The target was the endoribonuclease YbeY from Desulfomicrobiaceae, a member of a bacterial enzyme family involved in ribosomal RNA maturation.

Target sequence: MDIIVDTFADPRLPFSPSELADLVRCLARTLQISLHGLVVRITHDQEMAELHARFAGGLGPTNVLSFPTDDPGRLGDLVLSADTVAREAELYLQPFRAYAARLVAHGLLHLAGLPHGPEMDALTDLAVAQCVAEVPGFAWGEP

The binder was a nanobody of 113 residues, numbered here sequentially rather than by an antibody scheme.

Starting design: QVQLQESGGGLVQAGGSLRLSCAASGNTVSENVNGWYRQAPGKEREFVAAILVGGLSAYADSVKGRFTISRDNAKNTVYLQMNSLKPEDTAVYYCASNLRKYWGQGTQVTVSS

Predicted starting complex, target first:
């Protein structure tokens, strides 16, 4: 209704578009963030690197980019690189699902106007803890 | 239309306790993200504590173990219990609702050494 999930088939994505949408709705409800017009897109490092350079002036891919909008009826867009998220999840010894949830929560808070810092970190940790337990497709990964 | 009114501030000696209240109208505290923030003279407003819609609570490192956020749904009120107060806790304390959308006018807490 008020969210679009744009993703691709990838064995490292242990969730369907519907499961990701359910996670996003839980995070937004828990954090009290309006999802009107939100797009969440999963992509690869090549496209992420292009977006990172074009819109943030960075080099190479990054885990997540947030694109706020001037339209008051739209929250904005989140773009995640499956490749970067997978590498970082492994590096930090976190399940892909939990790490992706953390990045989505962080991105939502950023789109809602929160600055980086201790508040964003604390709210991210809490929202992920609640929603990973509530959304069955995002429970701690078992083999 | 959401209105928040803090109360319970005052002067207290170091080591003492205070309980701040944030009476809300125009929304339901159990359905909103509520938070406490503080601003010392000459400093930026900083995060103190938050309680999410699901009831989980988070705290700034400087207050963990000493402060507790809670709410009373029947009174539509959010609380901040502050124990083991220190002079560095001296600030104007603000409550906020709907994830920082609505703010109270603040209540002064002064901790003397």
């Amino acid at each position: 209704m008020d969210i679009i999930v744009d993703t691709f088939a990838d064995p490292r994505l242990p969730f369907s578009p519907s499961e990701l949408a359910d996670l996003v709705r839980c995070l937004a409800r828990t954090l009290q963030i309006s999802l009107h017009g939100l797009v969440v897109r999963i992509t690869h490092d090549q496209e992420m690197a292009e977006l990172h350079a074009r819109f943030a002036g960075g080099l190479g891919p990054t885990n997540v980019l947030s694109f706020p909008t001037d339209d008051p009826g739209r929250l904005g867009d989140l773009v995640l690189s499956a490749d970067t998220v997978a590498r970082e999840a492994e590096l930090y010894l976190q399940p892909f699902r939990a790490y992706a949830a953390r990045l989505v929560a962080h991105g939502l808070l950023h789109l809602a106007g929160l600055p980086h810092g201790p508040e964003m970190d604390a709210l991210t940790d809490l929202a992920v803890a609640q929603c990973v337990a509530e959304v069955p497709g995002f429970a701690w990964g078992e083999p | 239309q959401v209105q928040l009114q803090e109360s319970g501030g005052g002067l207290v000696q170091a080591g003492g306790s205070l309980r701040l209240s944030c009476a809300a109208s125009g929304n339901t505290v159990s359905e909103n993200v509520n938070g406490w923030y503080r601003q010392a003279p000459g400093k930026e407003r900083e995060f103190v504590a938050a309680i999410l819609v699901g009831g989980l609570s988070a705290y700034a490192d400087s207050v963990k173990g000493r402060f507790t956020i809670s709410r009373d749904n029947a009174k539509n009120t959010v609380y901040l219990q502050m124990n083991s107060l220190k002079p560095e806790d001296t600030a104007v304390y603000y409550c906020a609702s709907n994830l920082r959308k609505y703010w109270g006018q603040g209540t002064q807490v002064t901790v003397s050494s």

The site on the target combined helical residues, including Thr30, Leu109, Glu119, Leu123, Leu126 and Gln130, with the loop residues Gln32, Ile33, Leu114 and Pro115. All structures and binding effects described here were computed, not measured. Each design was made from the current lead, initially the starting design, and compared with it.

## Design 1

Leu52Ile, Ala58Gln and Arg100Tyr changed binder residues that lay against target Thr30, Leu126 and Ala127 (Leu52), Ala122 and Leu126 (Ala58), and Leu114 and Glu119 (Arg100). Per the model, the combination probably lowered affinity sharply, and it was dropped. No reliable pose emerged. Tyrosine could not reproduce the arginine's salt bridge to Glu119, one plausible cost among several.

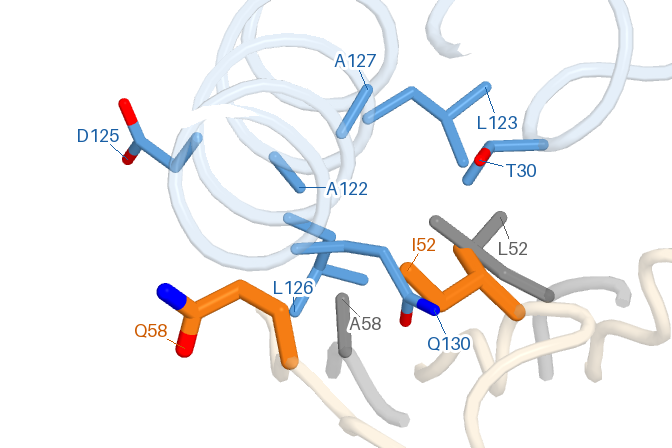
Binder changes Leu52Ile and Ala58Gln near target Thr30, Ala122 and Leu126, with old side chains gray, new ones orange and target residues blue. Dashes in these pictures mark polar contacts in a single prediction; only those that persist from model to model count as bonds in the text.

## Design 2

Val33Tyr, Leu52Phe and Ser57Tyr introduced aromatic rings. Binder Val33 had packed against target Leu31 and Gln32, Leu52 against Thr30, Leu126 and Ala127, and Ser57 had grazed Leu126. Predicted binding went down, so the lead stood. The model could not place this binder with confidence, perhaps because the rings needed more room than the surface offered.

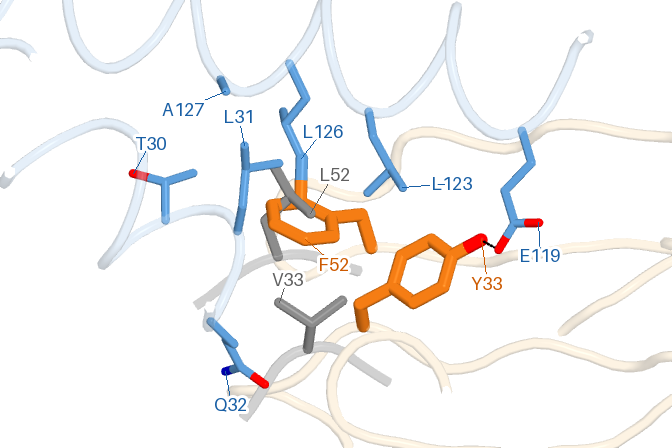
Binder changes Leu52Phe and Val33Tyr near target Thr30, Leu31, Gln32 and Leu126.

## Design 3

Leu52Phe, Leu56Asp and Leu99Asp replaced three binder leucines. Leu52 and Leu56 both touched target Leu126, while Leu99, in CDR3, met Ile33 and Leu114. The set was likely a major setback for predicted binding and was discarded. The pose was uncertain, but carboxylates give up water at a high cost and would be poor partners for these nonpolar residues.

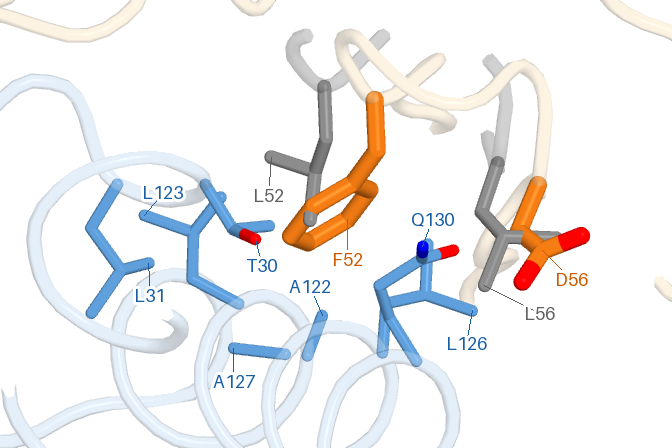
Binder changes Leu52Phe and Leu56Asp near target Thr30, Leu126 and Gln130.

## Design 4

Asn32Tyr and Val33Asn altered CDR1, alongside Ser57Thr in CDR2. Binder Asn32 had hydrogen-bonded to target Gln32, Val33 had made a backbone bond to it and packed against Leu31, and Ser57 had brushed Leu126. Together the changes produced tighter predicted binding, and this design became the current lead.

Binder Tyr32 and Thr57 made only glancing contact. Asn33 kept the bond to target Gln32 and added one to the Thr30 backbone, while binder Glu31 gained a backbone bond to Gln32. These bonds may have outweighed some lost CDR2 packing.

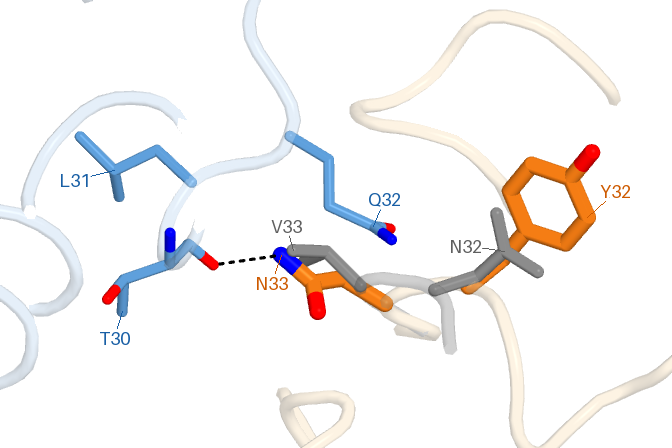
Binder changes Val33Asn and Asn32Tyr near target Thr30, Leu31 and Gln32.

## Design 5

Tyr32Asn and Asn33Ala removed the binder ring that skimmed target Gln32 and the amide that bonded to the Thr30 backbone. The modelled complex was likely much looser than the lead's, and neither change was kept. Binder Asn32 regained its hydrogen bond to target Gln32, and some packing returned elsewhere, but Ala33 retained only the backbone bond. The loss of either the ring or the amide could have been responsible.

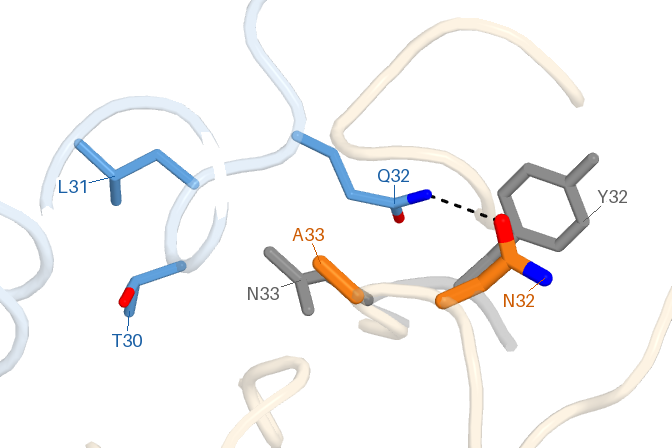
Binder changes Asn33Ala and Tyr32Asn beside target Thr30, Leu31 and Gln32.

## Design 6

Tyr32Asn and Asn33Ala, beside target Gln32 and Thr30, were repeated with Thr28Ser, at a binder position without steady target contact. When introduced into the lead, they severely impaired predicted binding and were set aside. No dependable pose was found, and Ser28 evidently did not rescue the pair.

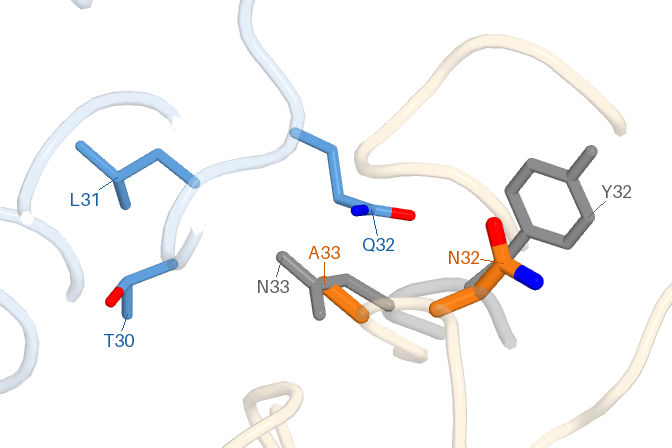
Binder changes Asn33Ala and Tyr32Asn, with target Thr30, Leu31 and Gln32.

## Design 7

Tyr32Asn and Asn33Phe changed the same binder residues facing target Gln32 and Thr30, while Leu56Ile reshaped a side chain resting on target Leu126. According to the model, affinity probably fell steeply, leaving the lead unchanged. The binding geometry was unresolved. Phenylalanine may have crowded position 33, although Asn32 was again a suspect.

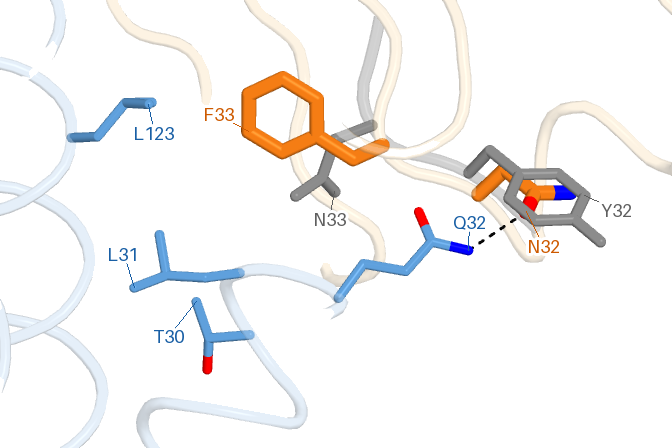
Binder changes Asn33Phe and Tyr32Asn near target Thr30, Leu31, Gln32 and Leu123.

## Design 8

Thr28Ser, Tyr32Trp and Thr57Ser affected the binder's periphery. Thr28 had no lasting contact, Tyr32 grazed target Gln32, and Thr57 grazed Leu126. Computed binding went up, and all three changes entered the new lead. The contacts stayed essentially the same and did not explain the gain. Tryptophan might have supported the shape of CDR1, but its effect was not isolated.

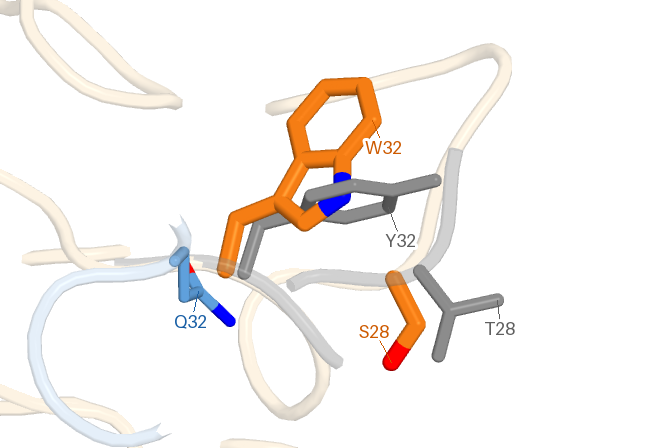
Binder changes Tyr32Trp and Thr28Ser, with target Gln32.

## Design 9

Trp32Asn removed the binder ring at the edge of target Gln32, and Gly55Asp added a charge at a CDR2 position with no steady contact. The pair was likely a setback for predicted affinity and was not retained. Neither new residue engaged the target appreciably. Binder Asn33 lost its backbone bond to target Gln32 and gained a bond to the Leu31 backbone, suggesting that the loop had shifted.

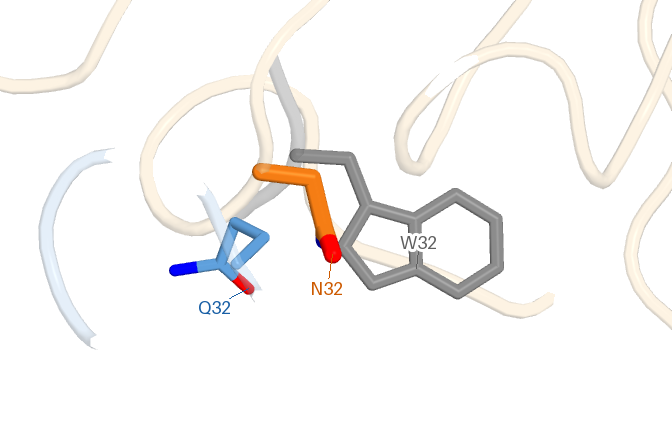
Binder change Trp32Asn beside target Gln32.

## Design 10

Leu56Arg and Leu99Glu placed charges where the binder had packed against target Leu126 and against Ile33, Leu109 and Leu114, respectively. Compared with the lead, they produced far looser predicted binding and were rejected. The model settled on no convincing pose. Like aspartate before it, glutamate at position 99 probably suited the hydrophobic patch poorly.

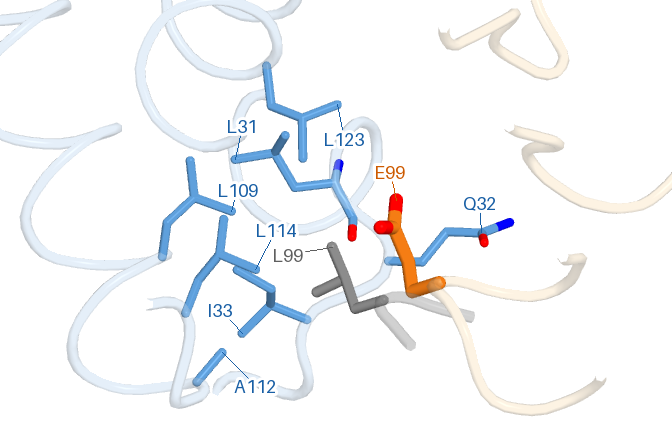
Binder change Leu99Glu among target Ile33, Leu109 and Leu114.

## Design 11

Trp32Thr and Leu99Val shortened binder side chains that had brushed target Gln32 and packed against Ile33, Leu109 and Leu114, respectively. The complex was predicted to be much looser, so the lead remained. No trustworthy pose resulted. Valine preserved the nonpolar character but may have lacked leucine's reach, and the ring at position 32 was lost too.

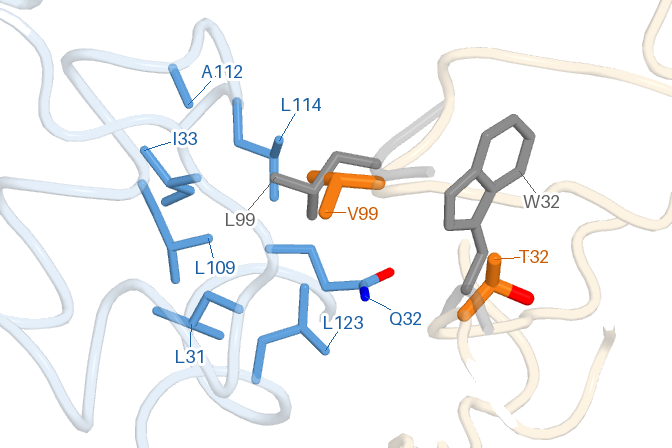
Binder changes Leu99Val and Trp32Thr near target Gln32, Ile33, Leu109 and Leu114.

## Design 12

Leu99Phe and Arg100Asn changed the binder's CDR3 contacts with the patch around target Ile33 and with Glu119. They greatly impaired modelled binding and were not carried forward. The pose was undetermined, but neutral asparagine could not form the salt bridge, and phenylalanine may have been too bulky.

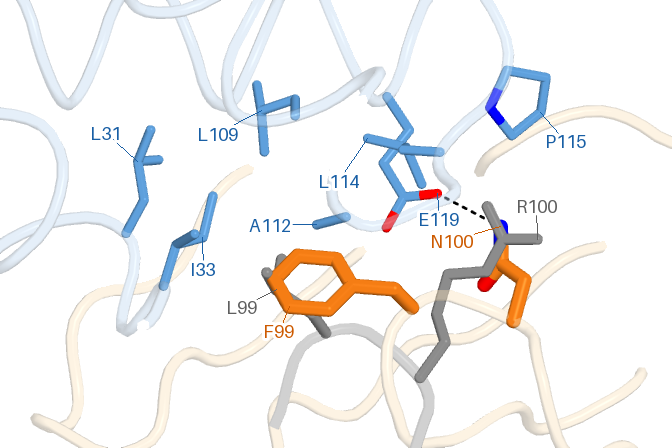
Binder changes Leu99Phe and Arg100Asn near target Ile33, Leu109, Leu114 and Glu119.

## Design 13

Asn33Ala removed the binder amide that bonded to the target's Thr30 backbone and lay against Gln32, while Gly55Asp changed a position without steady contact. Per the model, the pair probably boosted affinity, and it became part of the current lead.

Binder Ala33 only skimmed target Leu31 and Gln32, and Asp55 remained uninvolved. Elsewhere, binder Ser30 gained a backbone bond to target Gln32, Val53 packed against Thr30, and Leu52 reached Leu123, although Phe47 lost Ala122 and Leu99 lost Leu114. The small alanine may have let the loops settle differently. Both changes had previously fared poorly alongside Asn32, which pointed to that asparagine as the likelier liability.

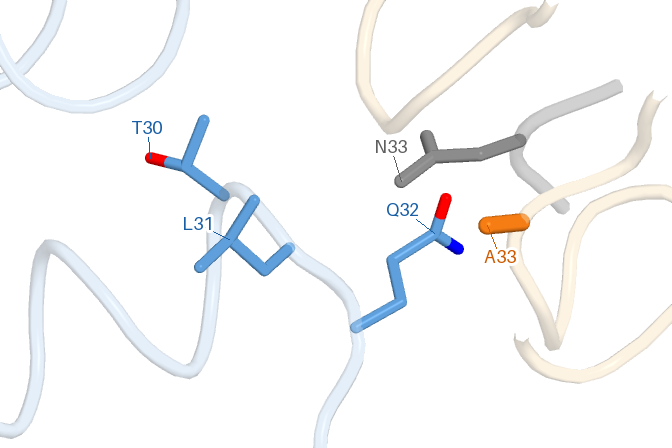
Binder change Asn33Ala beside target Thr30, Leu31 and Gln32.

## Design 14

Ile51Phe, Leu99Phe and Arg100Lys came together. Binder Ile51 had grazed target Gln32, Leu99 had met Ile33 and Leu109, and Arg100 had lain against Leu114 and Pro115 while pairing with Glu119. Predicted binding dropped far below the lead's, and the changes were abandoned. No credible pose was obtained. Lysine kept the charge without arginine's flat guanidinium group, but either phenylalanine could equally have been responsible.

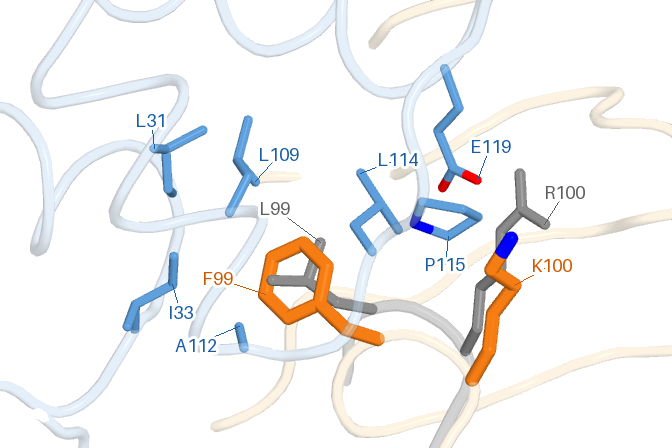
Binder changes Leu99Phe and Arg100Lys near target Ile33, Leu109, Pro115 and Glu119.

## Design 15

Trp32Thr, Val53Asp and Leu56Glu changed binder residues that had touched target Gln32 lightly (Trp32), packed against Thr30 and Gln32 (Val53), and rested on Gln130 (Leu56). The trio was likely a large setback for computed affinity, and the lead held.

Binder Thr32 still grazed target Gln32, Asp53 kept valine's contacts and added Arg29, and Glu56 moved onto Leu126. Binder Ala58 lost its contact with Leu126, and Lys101 its bond to the target's Ala112 backbone. Partly burying the acids may have cost more than the new contacts returned.

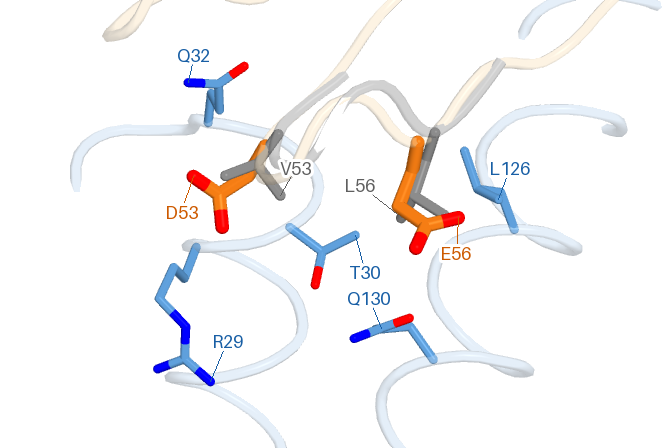
Binder changes Val53Asp and Leu56Glu near target Arg29, Thr30, Leu126 and Gln130.

## Design 16

Leu56Ser and Leu99Phe replaced the binder leucines lying against target Gln130 and against Ile33 and Leu109, respectively. They produced much looser predicted binding and were not adopted. The model gave no firm pose. Serine offered less packing surface, and phenylalanine again may have fitted the patch poorly.

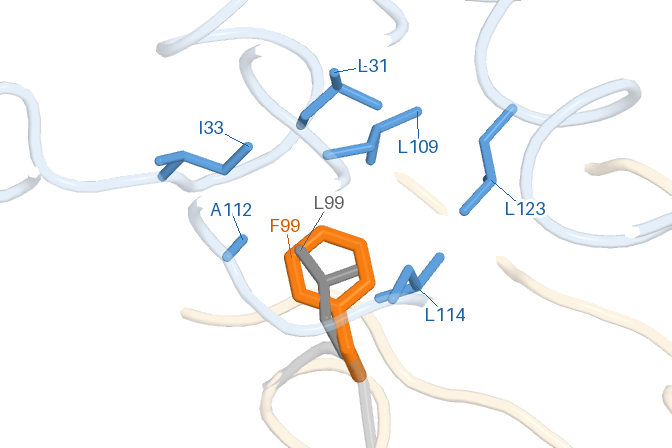
Binder change Leu99Phe among target Ile33, Leu109 and Leu114.

## What the target favored

Design 13 was the best overall, with a confidently modelled interface and far better predicted binding than the start. Its net changes were Thr28Ser, Asn32Trp, Val33Ala and Gly55Asp.

Final design: QVQLQESGGGLVQAGGSLRLSCAASGNSVSEWANGWYRQAPGKEREFVAAILVGDLSAYADSVKGRFTISRDNAKNTVYLQMNSLKPEDTAVYYCASNLRKYWGQGTQVTVSS

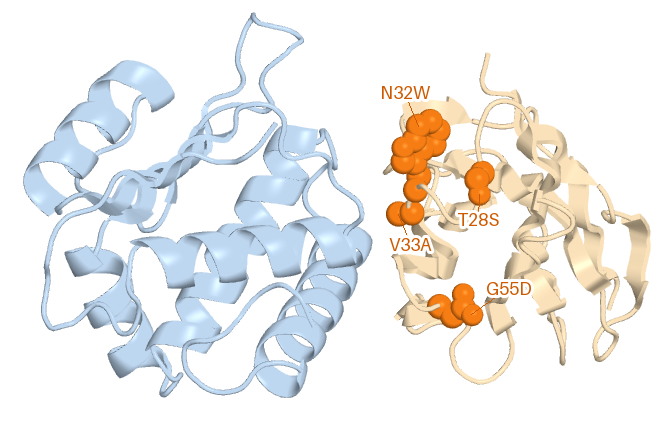
The whole final complex, with the target pale blue, the binder pale orange and side chains that differ from the start as orange spheres.

The predictions favored a binder that held target Gln32 through backbone hydrogen bonds, from Ser30, Glu31 and Val53, with an aromatic residue at position 32 and alanine or asparagine at 33. Aliphatic side chains covered the nonpolar surface: binder Leu52 on target Leu123 and Leu126, Ala58 on Leu126, and Leu99 on Ile33 and Leu109, with Val53 on Thr30 and Leu56 on Gln130. Target Glu119 took a salt bridge from binder Arg100, a hydrogen bond from framework Tyr37 and packing from Phe47, while binder Lys101 bonded to the target's Ala112 backbone.

Because changes always came in groups, individual preferences remained inferences. The predictions argued against asparagine or threonine at binder position 32, rings at 33 or 52, charges at 53, 56 or 99, and any of the tested replacements for Leu99 or Arg100. They favored preserving those packing and salt-bridge contacts while adjusting the CDR1 residues around them.